The target was a GGDEF domain-containing protein from Actinomycetota.

Target sequence: MNSSNFSHDGIHDTFTNLAAPNYFYEELNRLIARYERSRTQFRILNIAFIDIKSGHKSEILEMAALLRSVLRGEDLAARLGEYEFGLLINGSEYESLAQRIEENWFNSVGAKVRLSFKYGEPEDGKSALLLLNKMDE

Starting binder, a nanobody numbered sequentially along its chain: QVQLQESGGGLVQSGGSLRLSCAASRNISDLFSVGWYRQAPGNQRELVASITSAGITKYVDSVKGRFTISRDIAENTVYLQMNSLNPEDTAVYYCKGLKLTGKEDYDYWGKGTQVTVSS

A model of the two together, with the target as the first chain:
Amino acid sequence: MNSSNFSHDGIHDTFTNLAAPNYFYEELNRLIARYERSRTQFRILNIAFIDIKSGHKSEILEMAALLRSVLRGEDLAARLGEYEFGLLINGSEYESLAQRIEENWFNSVGAKVRLSFKYGEPEDGKSALLLLNKMDE
Amino acid sequence: QVQLQESGGGLVQSGGSLRLSCAASRNISDLFSVGWYRQAPGNQRELVASITSAGITKYVDSVKGRFTISRDIAENTVYLQMNSLNPEDTAVYYCKGLKLTGKEDYDYWGKGTQVTVSS
């Protein structure tokens, strides 16, 4: 499900105050352009709730709070859909961050809402759309 | 740094109630979660209840419906209301705060408060 059933101002999601989809994709495009010029590394992390029925507003807010707490100022967290979150991480190391997110999520929310993680990295000549589509493989 | 101070423990008869308090030295909004753990003699410390910054609560099965965790941000305090106590609830109860940062996670533990439930 895309972000069609929540409100935002094109910059921030109004429910979580994470970045909105437009802002996320603009920043991703900037990072891709910078990678093409200088090989400055970044990583893409997509986090989604799986086996979701409806609701879970508290869990959505919990994920937003978790991401806000563990990300550095140069990193970006966005809400990309009702149960989908995107991260843009400066640098090439993302595994320890992903592990911290999953461990703290499990310890707080437990088995109530399970997470799916998908990872991406920049490649020469690939657009934001192509990088994101490759992450689904 | 966060310092946590538990209070409200004591001796209570079976079926009774106690309310534990965990006062934080700093703004509890800086903590991702606060939880109550307990340790009976000879056992490992176990989670009893926790509350996250978004208000999500978690309880071990043996206390569901009897214990309630809550927080008061203005007072920098987390509470554990314990009702319908039984002797199996006898333990030292510890408050734990979890702070997440961009680099690493930090656990802060209180010194504990004894709860004894007589039969």

All structures and effects described here came from computational prediction, and binding was never measured.

The first mutant carried T101->L in the binder's CDR3, where the threonine's backbone formed a hydrogen bond to target R100. Predicted binding worsened sharply. No reliable pose was found for the mutant. Loss of a side-chain contact did not explain this, since the bond came from the backbone, but a larger, hydrophobic residue may have disturbed the loop that positioned it.

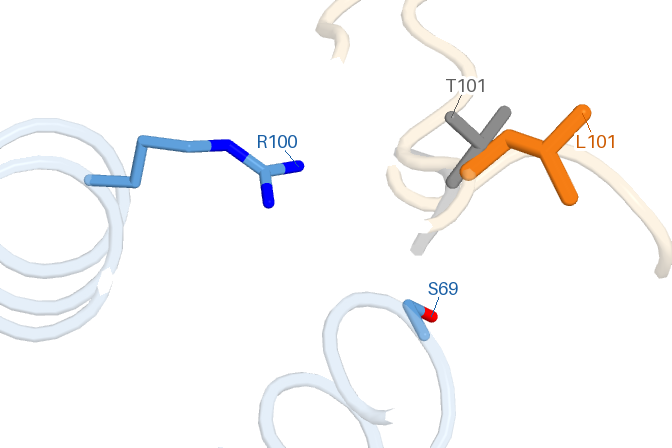
T101->L near target S69 and R100, with the old side chain in gray, the new one in orange and target residues in blue. The close-ups each come from a single predicted structure, whose polar contacts are dashed; the text counts only contacts that most of the models share.

F32->S changed a CDR1 residue that lay against target E62, L66 and S108. Relative to the best design so far, still the starting sequence, it was predicted to strongly disfavor complex formation. The complex could not be modelled with confidence. Serine was probably too small and polar to replace the ring's packing against L66 and its neighbors.

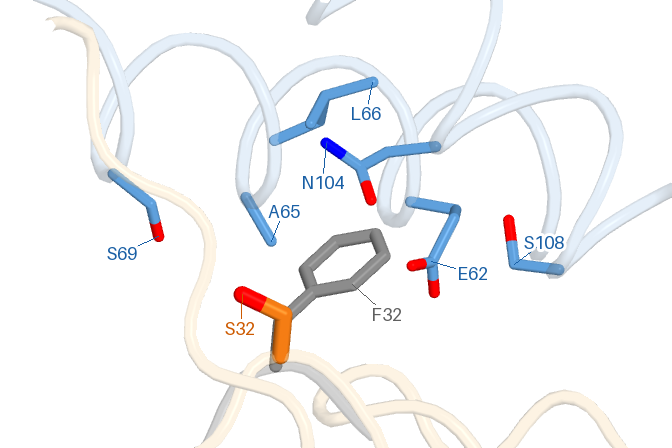
F32->S, laid onto the earlier design's pose, with target E62, A65, L66, S69, N104 and S108.

The next mutant combined F32->Y, at the same CDR1 site, with L100->I in CDR3, where the leucine rested on target S69, V70 and N104. The pair yielded a binder expected to grip the target far less firmly. Its placement on the target was uncertain. An added hydroxyl or a shifted branch point could each have spoiled a close fit, and their effects could not be separated.

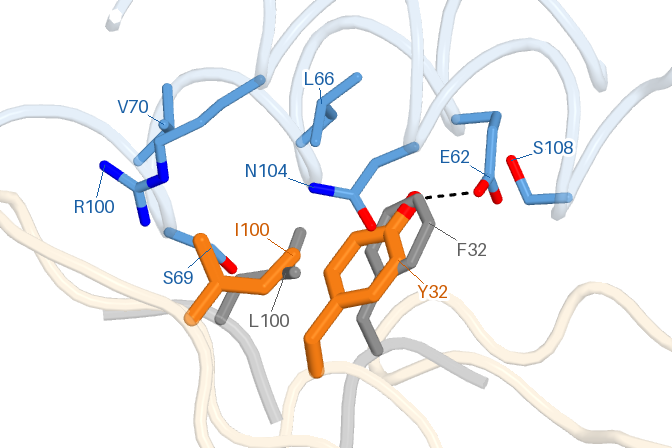
F32->Y and L100->I with target E62, L66, S69, V70, R100, N104 and S108.

T101->F put an aromatic ring on the binder residue whose backbone bonded to target R100. The prediction was for a much poorer binder than the best design so far. As with leucine, no dependable pose emerged, suggesting that this part of the loop did not accept bulky hydrophobic side chains.

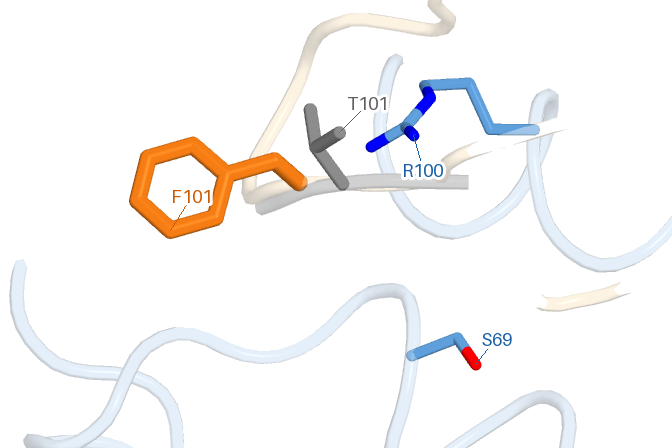
T101->F beside target S69 and R100.

L98->F and L100->Y were introduced together in CDR3. Binder L98 only grazed target N104, whereas L100 sat against S69, V70 and N104. Computed binding deteriorated greatly, and the mutant had no convincing position on the target. Two rings may have crowded a surface suited to leucine, although neither mutation could be blamed individually.

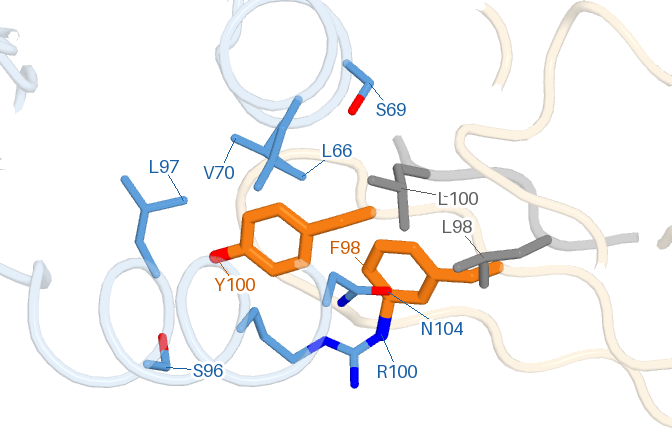
L98->F and L100->Y with target L66, S69, V70, L97, R100 and N104.

E104->G removed a CDR3 side chain that made only marginal contact with target R100. The mutation was predicted to favor complex formation, and this mutant became the best design so far. The backbone of G104 now formed a hydrogen bond to target R100, and that of binder G102 formed one to target R72. Glycine's flexibility plausibly let the loop turn its backbone toward these arginines, which seemed more useful than keeping a nearby negative charge.

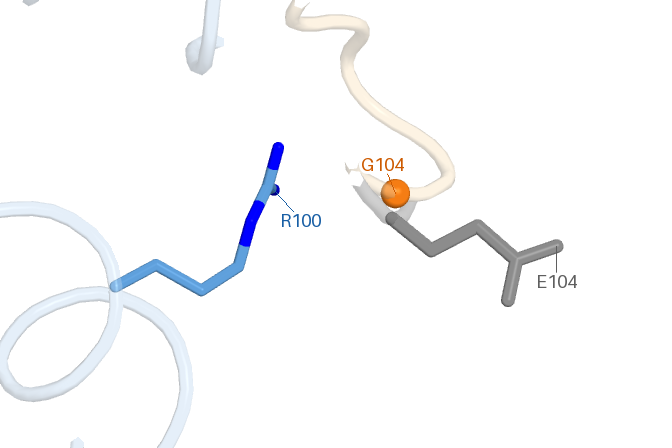
E104->G next to target R100.

On that background, A54->T and I56->Y were made in CDR2. Binder A54 packed against target L61 and E62, and I56 against S58, E59 and E62. The resulting binder was predicted to hold the target far more firmly, and both mutations were kept. T54 formed a hydrogen bond to E62 in place of the alanine's packing. Y56 lay across S58, E59, S108 and V109 and hydrogen-bonded to E59. Elsewhere, binder K58 gained a bond to the backbone of target F106, while binder F32 lost its contact with E62. Hydroxyl groups likely suited this acidic patch, and the ring spanned two helical segments, but the contribution of each mutation was not isolated.

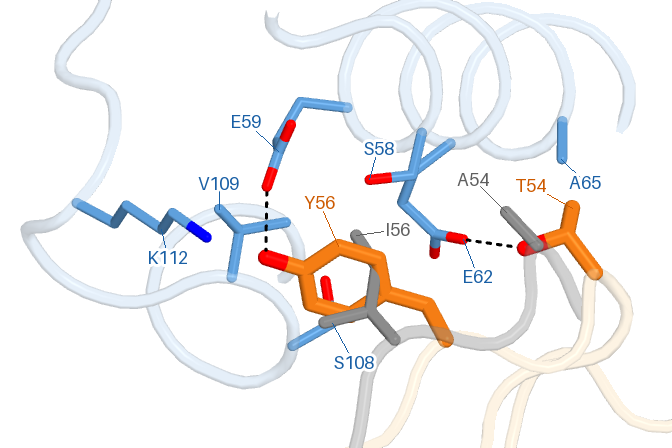
A54->T and I56->Y with target S58, E59, E62, A65, S108, V109 and K112.

V34->T in CDR1 was paired with G102->P in CDR3. Binder V34 had no consistent target contact, and G102 by then only brushed target S69, V70, L71, R72 and R100. The mutant was predicted to be on par with the best design so far and was not retained. T34 also made no consistent contact, while P102 packed against L71 and R72 and formed a backbone hydrogen bond to R100. The added contacts brought no net gain, perhaps because a cost at one of the two positions offset them.

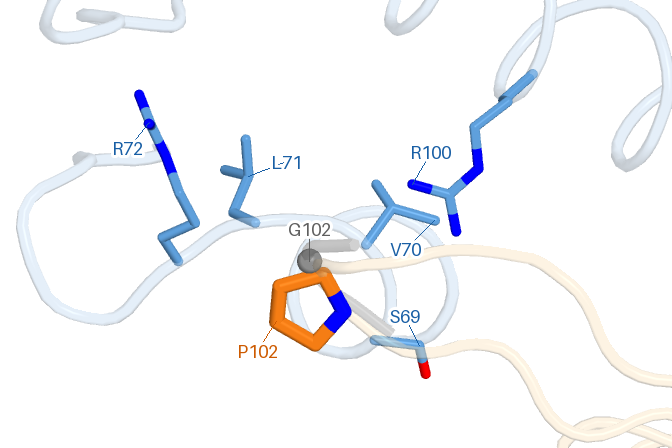
G102->P with target S69, V70, L71, R72 and R100.

L100->F was tested alone, replacing the binder leucine that contacted target S69, V70 and N104. Predicted binding fell steeply. No trustworthy pose was obtained, as with the double mutants containing isoleucine or tyrosine here. The site probably required the shape of leucine, with hydrophobicity alone being insufficient.

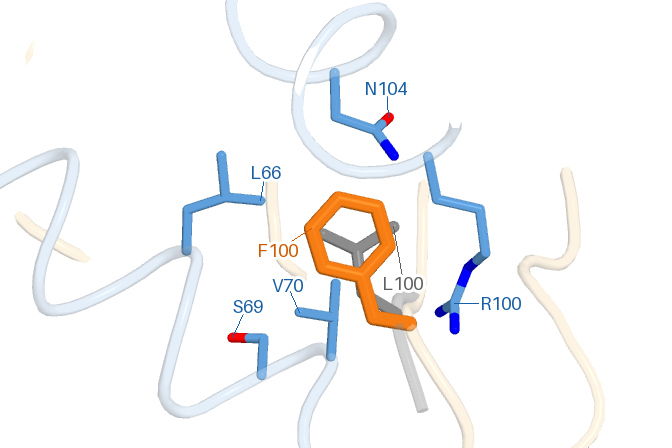
L100->F, superimposed on the earlier design's pose, with target L66, S69, V70, R100 and N104.

D105->W replaced a CDR3 aspartate that made a salt bridge with target R100 and a hydrogen bond to target N104. In the model, it heavily disfavored complex formation relative to the best design so far. The binder could not be placed confidently. Tryptophan could not form the salt bridge, and its bulk may also have obstructed this polar site.

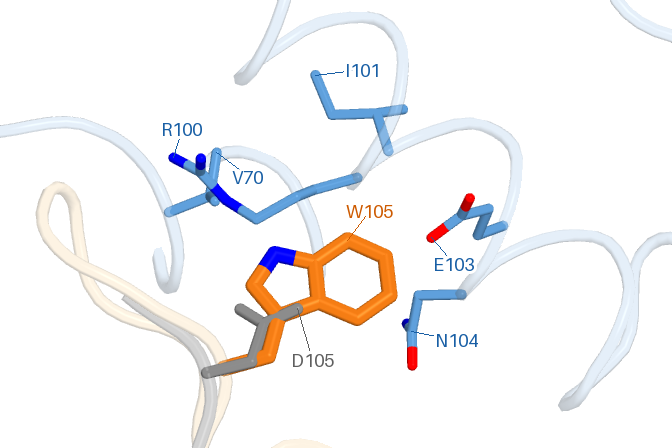
D105->W with target V70, R100, I101, E103 and N104.

S53->V altered a CDR2 residue in faint contact with target A65. It gave a binder with a firmer predicted grip, which became the best design so far. V53 remained only just in contact with A65, but binder Y56 now also packed against target E62. The contacts at position 53 did not explain the gain, which may have come from the branched valine steadying the loop.

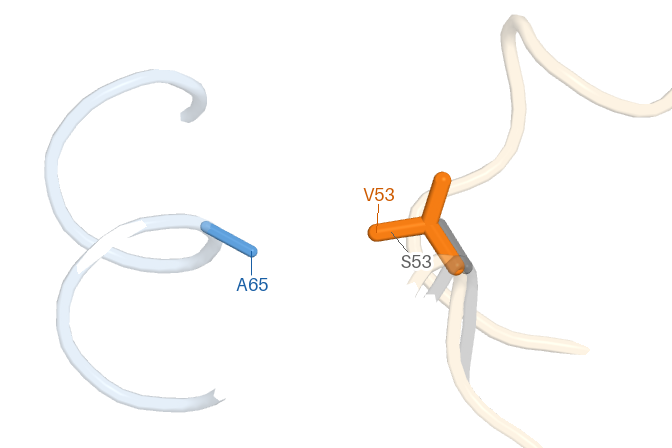
S53->V beside target A65.

K58->R changed the CDR2 lysine that, in this design, hydrogen-bonded to the backbone of target N107. The mutant was expected to bind about as well as the best design so far, so lysine was kept. R58 reached the backbones of both F106 and N107. Either long, positively charged side chain could apparently serve this site, and the second bond offered no evident advantage.

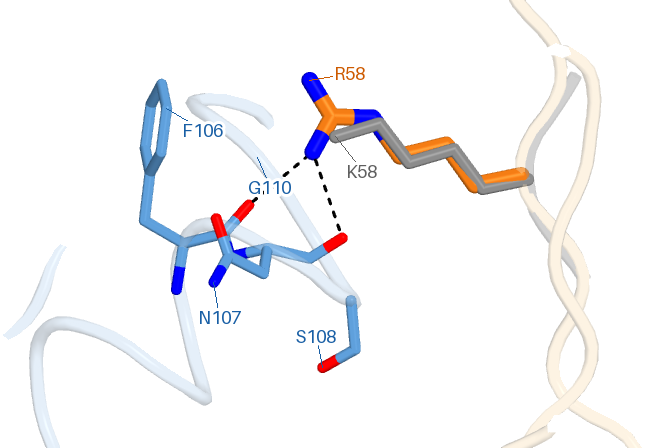
K58->R with target F106, N107, S108 and G110.

D105->N substituted a neutral amide for the binder carboxylate that engaged target R100 and N104. Modelled binding worsened. N105 still formed a hydrogen bond to R100, but the salt bridge and the bond to N104 were gone. Because asparagine is nearly the same shape as aspartate, the result pointed to a role for the negative charge.

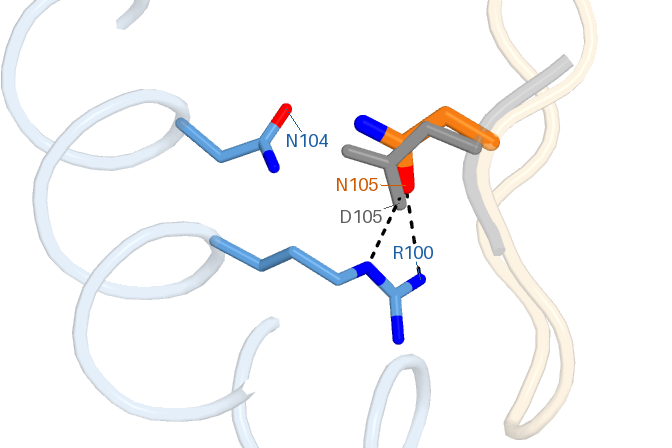
D105->N with target R100 and N104.

D105->T placed a shorter, branched residue at the same binder position, opposite target R100 and N104. It was predicted to disfavor complex formation by a wide margin. Like asparagine, T105 kept only a hydrogen bond to R100. The contacts did not show why the penalty was larger, though threonine departed from aspartate in shape as well as charge.

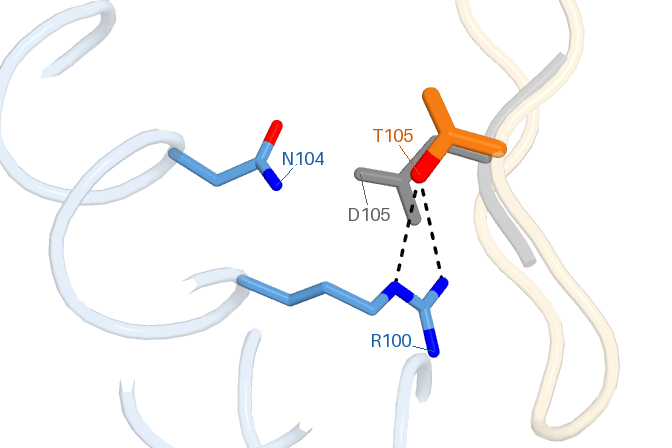
D105->T with target R100 and N104.

S33->V in CDR1 was combined with Y56->M in CDR2. Binder S33 had no stable target contact, whereas Y56 covered target S58, E59, E62, S108 and V109 and hydrogen-bonded to E59. This binder was computed to grip the target much less firmly and was set aside. V33 likewise made no stable contact. M56 retained packing against S58, E62 and V109 but lost E59 and S108, while binder F32 regained contact with E62. Loss of the ring and its hydroxyl was the likelier cause, although an indirect effect of V33 could not be excluded.

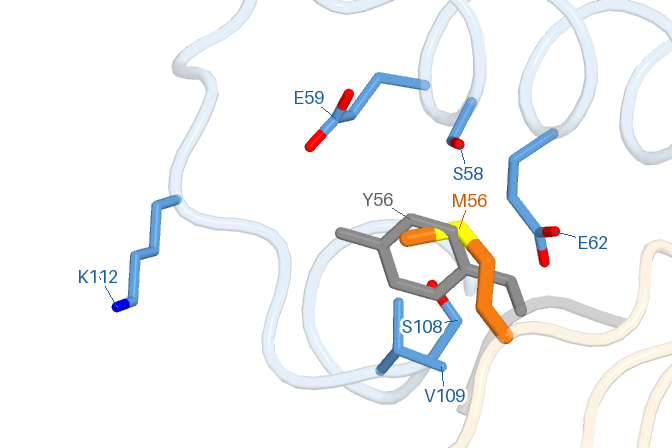
Y56->M with target S58, E59, E62, S108, V109 and K112.

The best design overall carried S53->V, A54->T, I56->Y and E104->G. It was predicted to bind far better than the starting nanobody, and its interface was modelled with confidence.

Final sequence: QVQLQESGGGLVQSGGSLRLSCAASRNISDLFSVGWYRQAPGNQRELVASITVTGYTKYVDSVKGRFTISRDIAENTVYLQMNSLNPEDTAVYYCKGLKLTGKGDYDYWGKGTQVTVSS

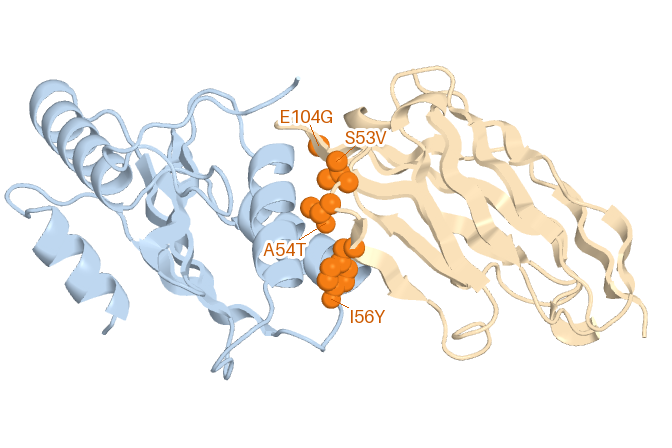
The final complex, with the target in pale blue, the binder in pale orange and side chains that differ from the start as orange spheres.

The predictions favored a binder that met two polar regions of this largely helical site with hydrophobic packing between them. At target E59 and E62, they favored hydroxyl-bearing residues in CDR2: T52, T54 and Y56, whose ring also reached S108 and V109. Valine was preferred to serine at binder position 53, and either lysine or arginine at 58 served the target backbone around N107. At target R100 and N104, the preference was for a negatively charged D105, supported by backbone bonds to R100 from T101 and a flexible G104. Between these regions, binder F32 covered target A65 and L66, and binder L100 fitted against S69, V70 and N104. The predictions argued against shrinking F32 to serine, placing a ring at binder position 100, adding hydrophobic bulk at 101 or removing the charge at 105, and more tentatively against giving up the tyrosine at 56.